Researcher: The target is a bacterial TerB family tellurite resistance protein: MPPLSELGKFKRLAELFVLAMKVNLTITHEQHQMAIYCLTEYGLSEHQAESFLNSGFEKLERGLIRNPELVMQAVADAFRPRDHGYILSQIQAILETQPITEEVQKFFDRCCEYLYHEM

The starting nanobody, numbered sequentially along its chain, is: QVQLQESGGGLVQAGGSLRLSCTYSGQTFFIIALGWFRQAPGKERETVATILWFNGSPQYADAVKGRFTISRDNAKDTVYLEMNSLKPEDTAVYYCASARVLEDGELYYNWGQGTQVTVSS

This is the structural model for those sequences.
């Protein structure tokens, strides 16, 4: 279980996952289960992961996430650069649970601007 | 599945120039980078140049900086390698490749069939 002082970064990651799930404006059970799984890889319980995702959905529904790039930047800042490739793979896994449209590709490309690092 | 087809290889004298082309088709979703790699006989395959899919940023191996240029033409679904001031050491089979992120965060490469470049003295 991650320490309480680090839970804020996982709330930001959950917000980014919510944005990935909503790219095509519909949410499937498979998308939701993939996002939960990805968060549990950091030691969160399924209940904690679902709670963080629900909070992210609520923010999005209320219009409180007005610029998705600010969420992408916050995640990039909160996680170590060596973790960014793994986060991109998690974003891709969530995106692949929905039809791959031009909007899906654009979202992934924007995430890469913040999370991809050349070696 | 992205499909890659190289062309433009051949025999050239030292100091000469050559332009390689790689046409990509099929599924290009989630590609991170396109690139050129080369393998000389008895050596390991090595990176020559890459170009990022999402912003077009190029990167070069030290051995080719200033001599080679990678570029991408989105209208033609083609990535190019312009090779100038060629040296015998540049002799190799040149491969076009695309890179994607795997579930563990590491890169996976999909390879073309390769094109021979031979630089004579």

Modeller: All structures and binding outcomes here are computed predictions, not measurements.

Researcher: Binder Phe30 in CDR1 rests against target Gln92, Leu95, Glu96, Ile100, Val104 and Phe108, with a backbone hydrogen bond to Gln105. Binder Trp53 in CDR2 grazes target Gln105 and Asp109. Could F30Y with W53F weaken the interaction?

Modeller: Yes, it likely weakens it greatly. No reliable binding position emerges. Tyrosine's hydroxyl may suit this largely nonpolar patch poorly, but either replacement could be responsible.

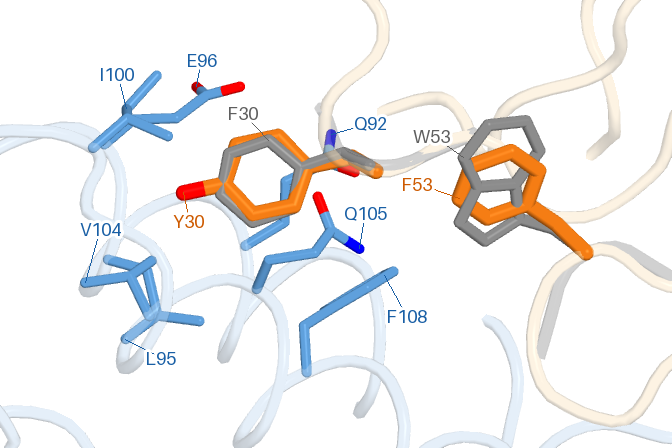
F30Y and W53F with target Leu95, Gln105 and Phe108; old side chains are gray, new ones orange and target residues blue. The close-ups each come from a single predicted structure, whose polar contacts are dashed; the description keeps to bonds found in a majority of the models.

Researcher: Will the target be bound less tightly after F30N alone, at that same patch?

Modeller: Yes, far less tightly in the prediction, with no dependable pose. Small, polar asparagine probably cannot replace the ring's hydrophobic contact.

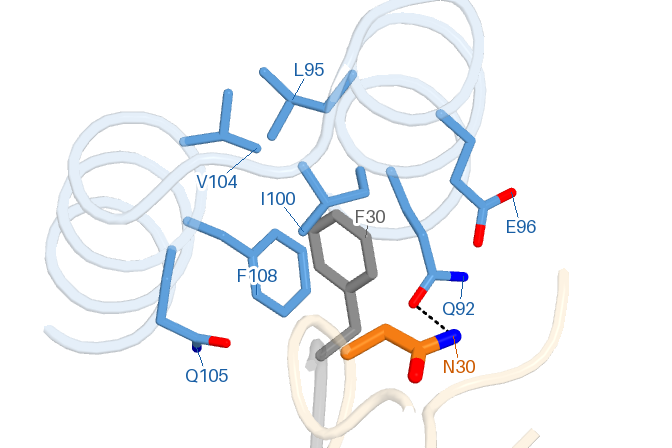
F30N with target Leu95, Ile100 and Phe108.

Researcher: Binder Gly105 in CDR3 brushes target Gly85, Tyr86 and Ser89. Gain, loss or no change from G105R?

Modeller: A predicted loss. Arginine meets target Arg82 and Gly85, while binder Glu103 loses its backbone hydrogen bond to target Ser89. Adding a side chain may displace the loop.

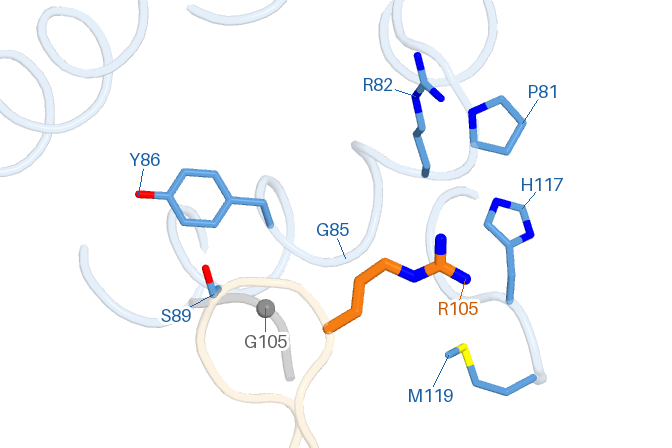
G105R with target Arg82, Gly85 and Ser89.

Researcher: Binder Phe30 covers the nonpolar patch, Ile32 and Leu52 touch target Tyr116, and binder Leu52 and Gln59 touch target Glu118. Is the F30D, I32V, L52I, Q59G variant predicted to bind more strongly?

Modeller: No, it appears to bind far more weakly, without a settled position. Burying aspartate's charge is a plausible cause, though the variant does not isolate it.

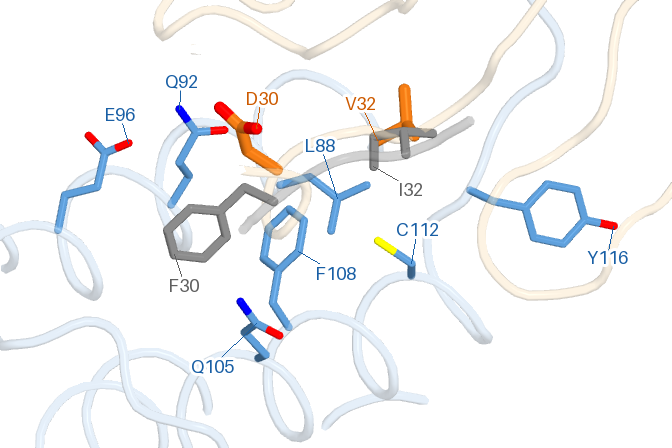
F30D and I32V with target Glu96, Phe108 and Tyr116.

Researcher: Could G105N, at the glycine skimming target Gly85, Tyr86 and Ser89, weaken the interaction?

Modeller: Yes, it likely does. Asparagine contacts target Gly85, binder Val101 moves from target Ser89 to Tyr116, and the hydrogen bond to Ser89 disappears again. This loop may need glycine's small size or flexibility.

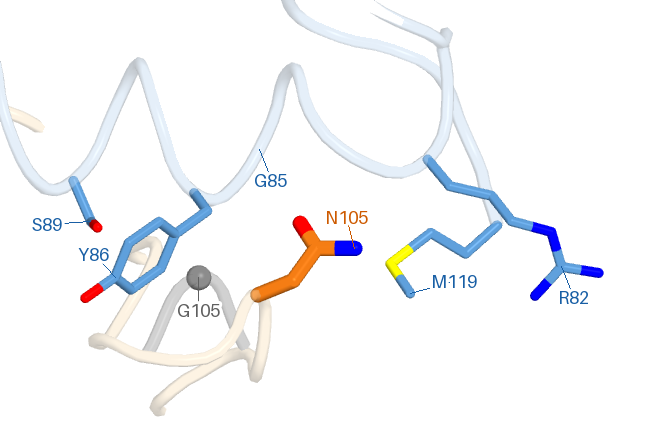
G105N with target Gly85, Tyr86 and Ser89.

Researcher: Binder Phe30 occupies the patch and Leu52 meets target Tyr116 and Glu118. Binder Leu102 and Asp104 graze target Ser89 and Tyr86, respectively. Will binding be less tight after F30Y, L52D, L102T and D104G?

Modeller: Yes, it is predicted to be far less tight, with no trustworthy complex. Added polarity at two packing positions may contribute, but the effects cannot be separated.

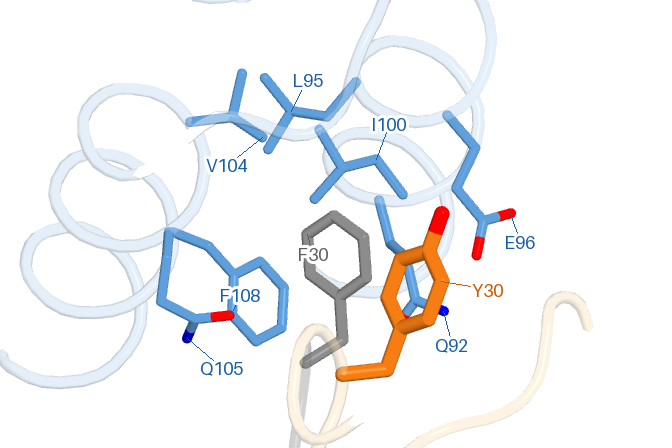
F30Y laid onto the parent's pose, with target Leu95 and Phe108.

Researcher: Beside binder Phe30, Phe29 touches target Ile100 and Gln105. Binder Glu103 bonds to target Ser89, and Asp104 brushes target Tyr86. Gain, loss or no change from F29A, F30R, E103S and D104I?

Modeller: A large predicted loss, leaving the placement uncertain. Removing both rings while adding charge probably undermines CDR1's packing, although the CDR3 replacements may also matter.

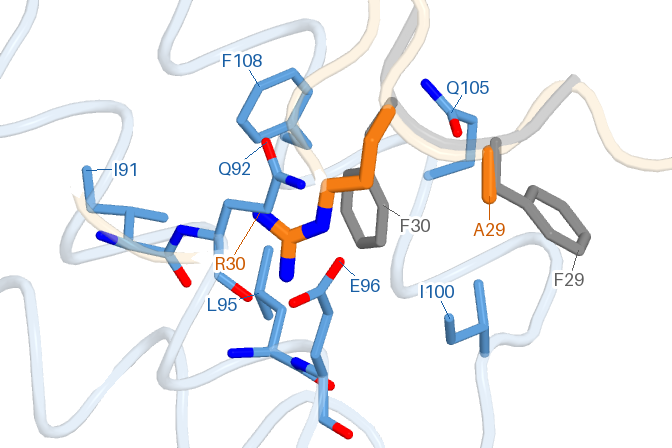
F30R and F29A laid onto the parent's pose, with target Ile100 and Gln105.

Researcher: Is F30H, which puts a different ring on the nonpolar patch, predicted to bind more strongly?

Modeller: No, it appears far weaker and finds no convincing pose. A ring alone seems insufficient, and histidine is probably too polar.

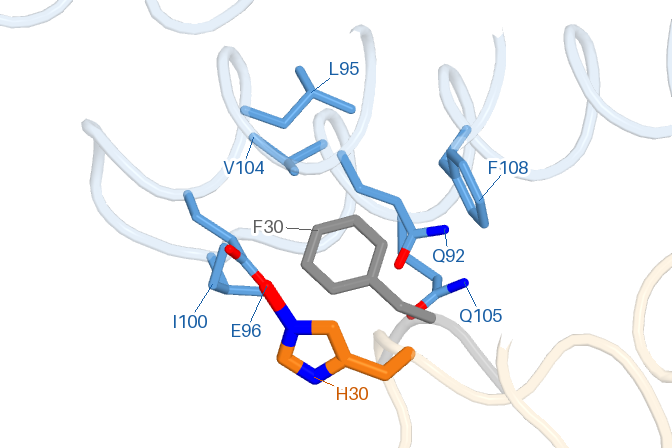
F30H with target Leu95, Val104 and Phe108.

Researcher: Binder Phe30 sits in the patch, while Arg100 grazes target Gln92 and Glu96. Binder Asp104 and Leu107 graze target Tyr86 and Tyr116, respectively. Could F30W, R100E, D104G and L107N weaken the interaction?

Modeller: Yes, a severe weakening is expected, with no reliable placement. Tryptophan may be too bulky and glutamate may repel target Glu96, but neither is tested alone.

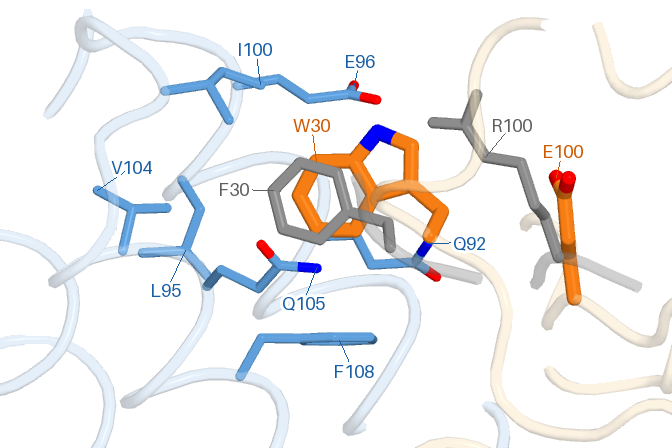
F30W and R100E with target Gln92, Glu96 and Phe108.

Researcher: Binder Ser57 in CDR2 just reaches target Glu118. Will the target be bound less tightly after S57A?

Modeller: No, about equally tightly in the prediction, so the parent stays. Alanine makes no lasting contact, and binder Gln59 leaves target Glu118, suggesting these contacts contribute little.

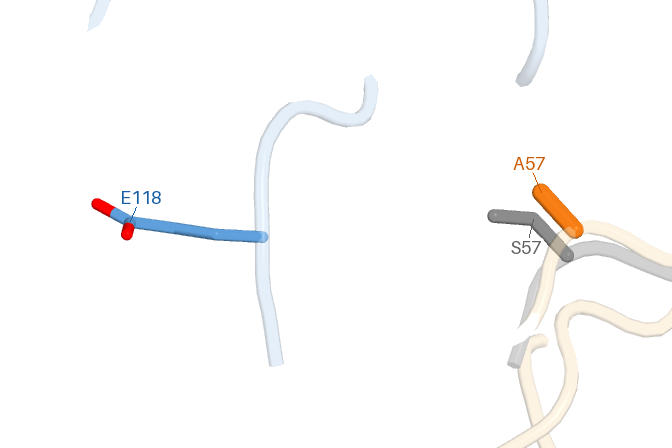
S57A with target Glu118.

Researcher: Binder Phe30 fills the patch, whereas Ala33 has no consistent target contact. Gain, loss or no change from F30I with A33I?

Modeller: A predicted gain, making this the parent. Binder Ile30 touches target Gln92, Leu95, Glu96, Ile100 and Phe108, and its backbone hydrogen bond now goes to Glu96. Binder Gln27 meets target Ile100, and both binder Gln27 and Ile31 form hydrogen bonds to target Gln105. Binder Phe29, Ile32 and Gln59 release target Ile100, Tyr116 and Glu118, respectively.

Isoleucine may preserve hydrophobic packing while letting CDR1 settle differently. Binder Ile33 stays off the target but could shape the loop, so neither replacement earns sole credit.

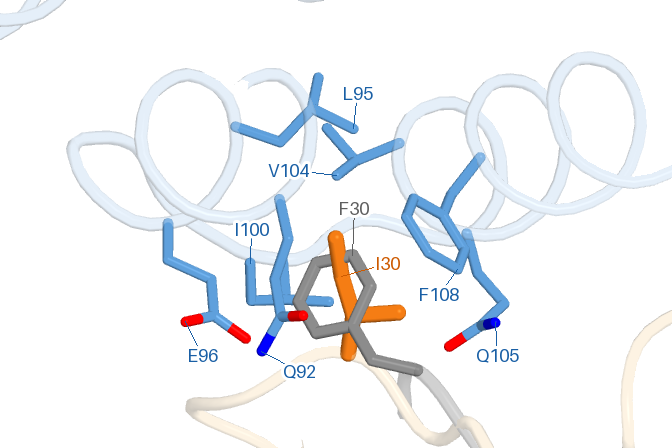
F30I with target Leu95, Glu96, Ile100 and Phe108.

Researcher: Binder Phe29 now lies against target Glu96, and binder Trp53 against target Gln105. Is the F29S, W53Y variant predicted to bind more strongly?

Modeller: No, it appears much weaker, with no credible pose. Both side chains become smaller and more polar, which may remove support around the patch.

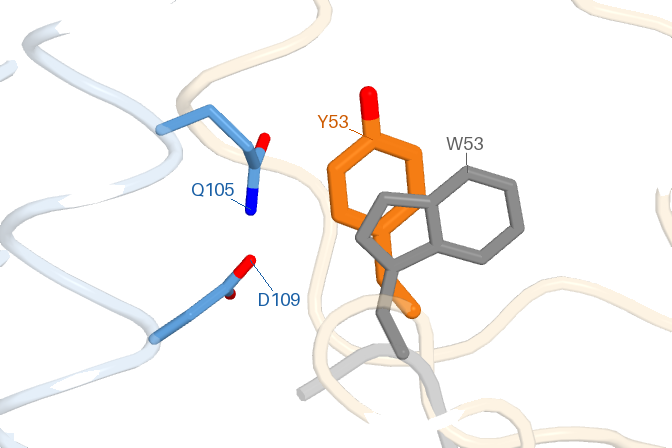
W53Y laid onto the parent's pose, with target Gln105 and Asp109.

Researcher: Could I30V, trimming the side chain that reaches target Leu95, Ile100 and Phe108, weaken the interaction?

Modeller: Yes, it likely weakens it greatly. The pose shifts, valine only skims target Gln92 and Glu96, and binder Phe29 takes over the nonpolar patch. The hydrogen bonds to target Gln105 vanish. Valine is just one carbon smaller, so reach seems to matter alongside hydrophobicity.

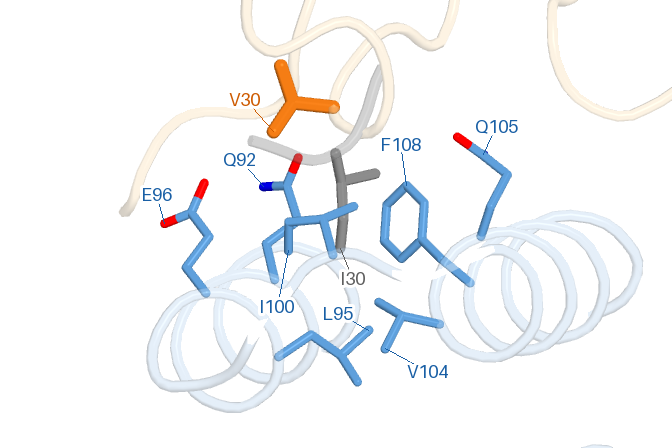
I30V with target Gln92, Leu95 and Phe108.

Researcher: Binder Thr28 brushes target Ile100, and binder Arg100 forms a salt bridge with target Glu96. Binder Ile31 and Val101 make backbone hydrogen bonds to target Gln105 and Gln92, respectively. Will binding be less tight after T28I, I31V, R100I and V101I?

Modeller: Yes, less tight as modelled, in a shifted pose. Binder Val31 and Ile100 lack steady contacts, binder Ile28 grazes target Gln105, and binder Ile101 meets target Gly85, Leu88 and Ser89. Binder Phe29 replaces Gln27 at target Ile100 and Gln105. The lost salt bridge and rearranged CDR1 may outweigh the new packing.

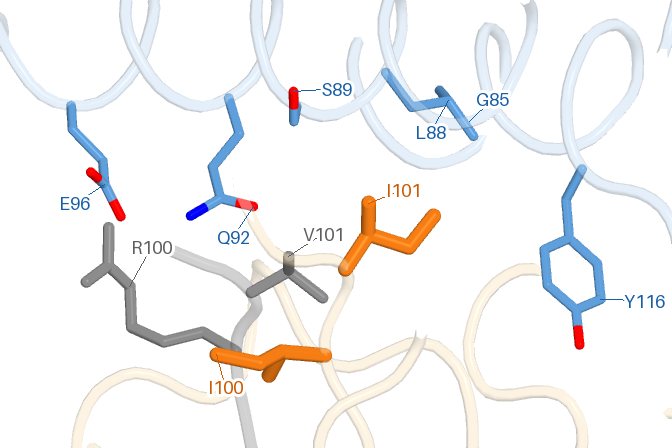
V101I and R100I with target Leu88, Ser89 and Glu96.

Researcher: Binder Phe54 in CDR2 lies across target Asp109, Cys112, Glu113 and Tyr116. Gain, loss or no change from F54H?

Modeller: Essentially no predicted change, and the parent stays. Histidine keeps those contacts, while binder Ile32 regains target Tyr116. This partly charged surface seems to accept either ring.

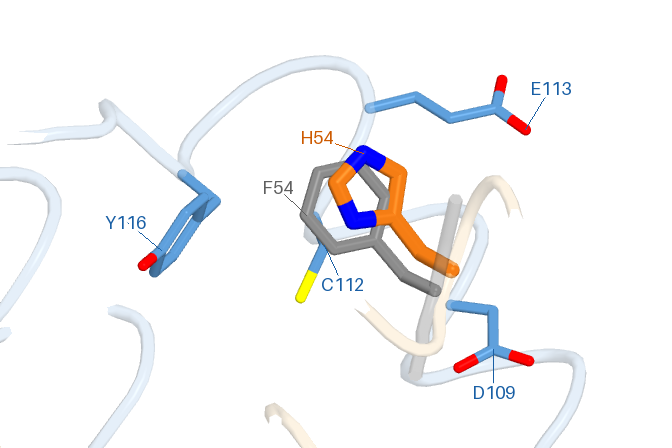
F54H with target Asp109, Cys112, Glu113 and Tyr116.

Researcher: Binder Val101 has its backbone hydrogen bond to target Gln92. Is the V101L variant predicted to bind more strongly?

Modeller: Yes, it appears stronger and becomes the parent. Leucine keeps that bond and adds packing against target Leu88 and Ser89. Binder Ile30 also gains target Gln105, and binder Arg100 gains target Gln92. The longer side chain probably fills space along the helix that valine cannot reach.

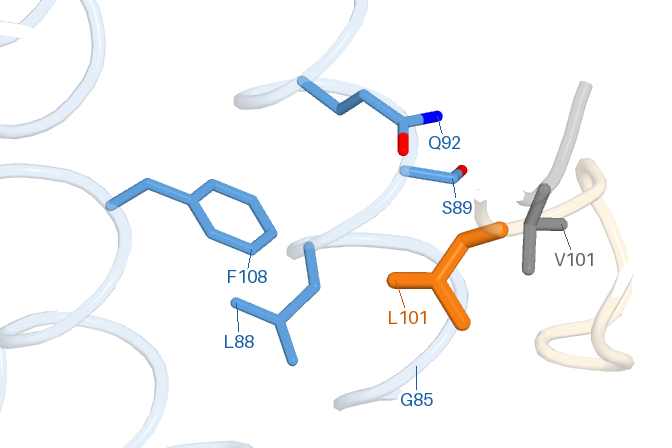
V101L with target Leu88, Ser89 and Gln92.

Researcher: Binder Ile32 touches target Phe108, and binder Glu103 touches target Tyr86 near the like-charged target Glu41. Binder Ser57 and Leu107 have no stable contacts. Could I32V, S57N, E103S and L107P weaken the interaction?

Modeller: Unlikely; they are expected to strengthen it, and all carry forward. Binder Val32 and Ser103 keep their aromatic partners, Asn57 and Pro107 stay off the target, and Phe29 picks up target Glu96. Relief of charge repulsion is a plausible explanation, but is not isolated.

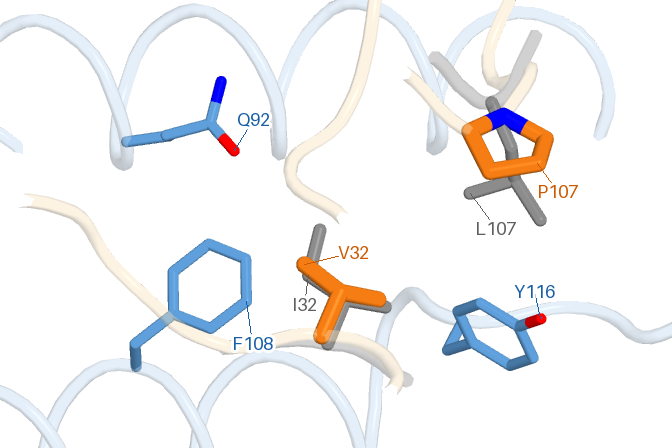
I32V and L107P with target Gln92, Phe108 and Tyr116.

Researcher: Binder Val32 meets target Phe108, while binder Arg100 touches target Gln92 and pairs with Glu96. Will binding be less tight after V32T and R100H?

Modeller: Yes, far less tight by prediction. Threonine retains target Phe108 and histidine hydrogen-bonds to target Gln92, but the salt bridge is gone. Binder Ile30 trades target Gln105 for Val104. Losing the charge probably hurts, and threonine's polarity might too.

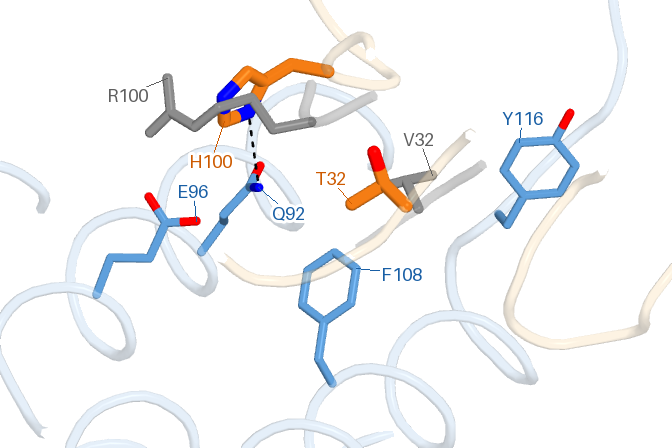
R100H and V32T with target Gln92, Glu96 and Phe108.

Researcher: Binder Arg100 holds that salt bridge, and Leu102 skims target Ser89. Gain, loss or no change from R100S with L102I?

Modeller: A large predicted loss. Serine only grazes target Gln92, isoleucine has no steady contact, and binder Ile30 makes the same trade. Every variant replacing binder Arg100 fares worse, which suggests its charge matters, though it is never replaced alone.

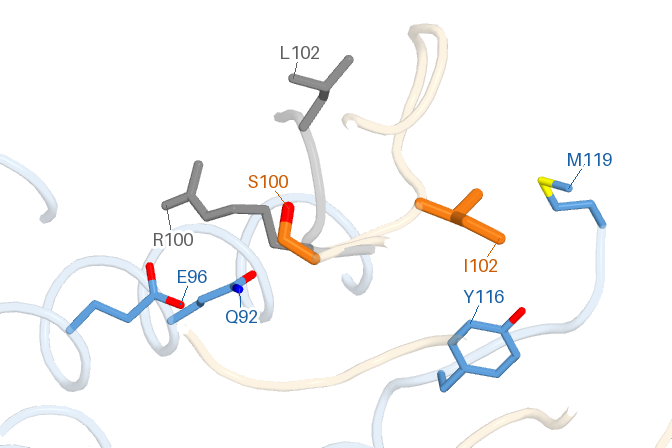
R100S and L102I with target Gln92, Glu96 and Tyr116.

Researcher: Which design is best overall?

Modeller: The one carrying F30I, I32V, A33I, S57N, V101L, E103S and L107P. It has a confidently modelled interface and is predicted to bind far better than the start: QVQLQESGGGLVQAGGSLRLSCTYSGQTFIIVILGWFRQAPGKERETVATILWFNGNPQYADAVKGRFTISRDNAKDTVYLEMNSLKPEDTAVYYCASARLLSDGEPYYNWGQGTQVTVSS

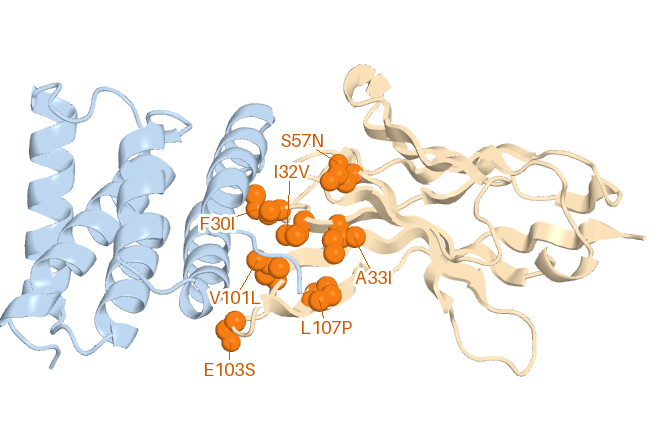
The final complex, with the target pale blue, the binder pale orange and side chains that differ from the start as orange spheres.

Researcher: What does this target want from a binder?

Modeller: The predictions favor a closely fitted hydrophobic side chain at binder position 30, facing target Ile100 and Phe108. The best design uses isoleucine, supported by binder Gln27 and Ile31 hydrogen-bonding to target Gln105, and by aromatics at binder positions 29 and 53.

In CDR3, they favor arginine at 100 opposite target Glu96, leucine at 101 against target Leu88, and possibly a neutral residue at 103. In CDR2, binder Leu52 and either phenylalanine or histidine at 54 cover target Tyr116.

They argue against polar, charged or undersized residues at binder position 30, against shrinking Phe29 and Trp53 together, and against replacing Arg100 or Gly105.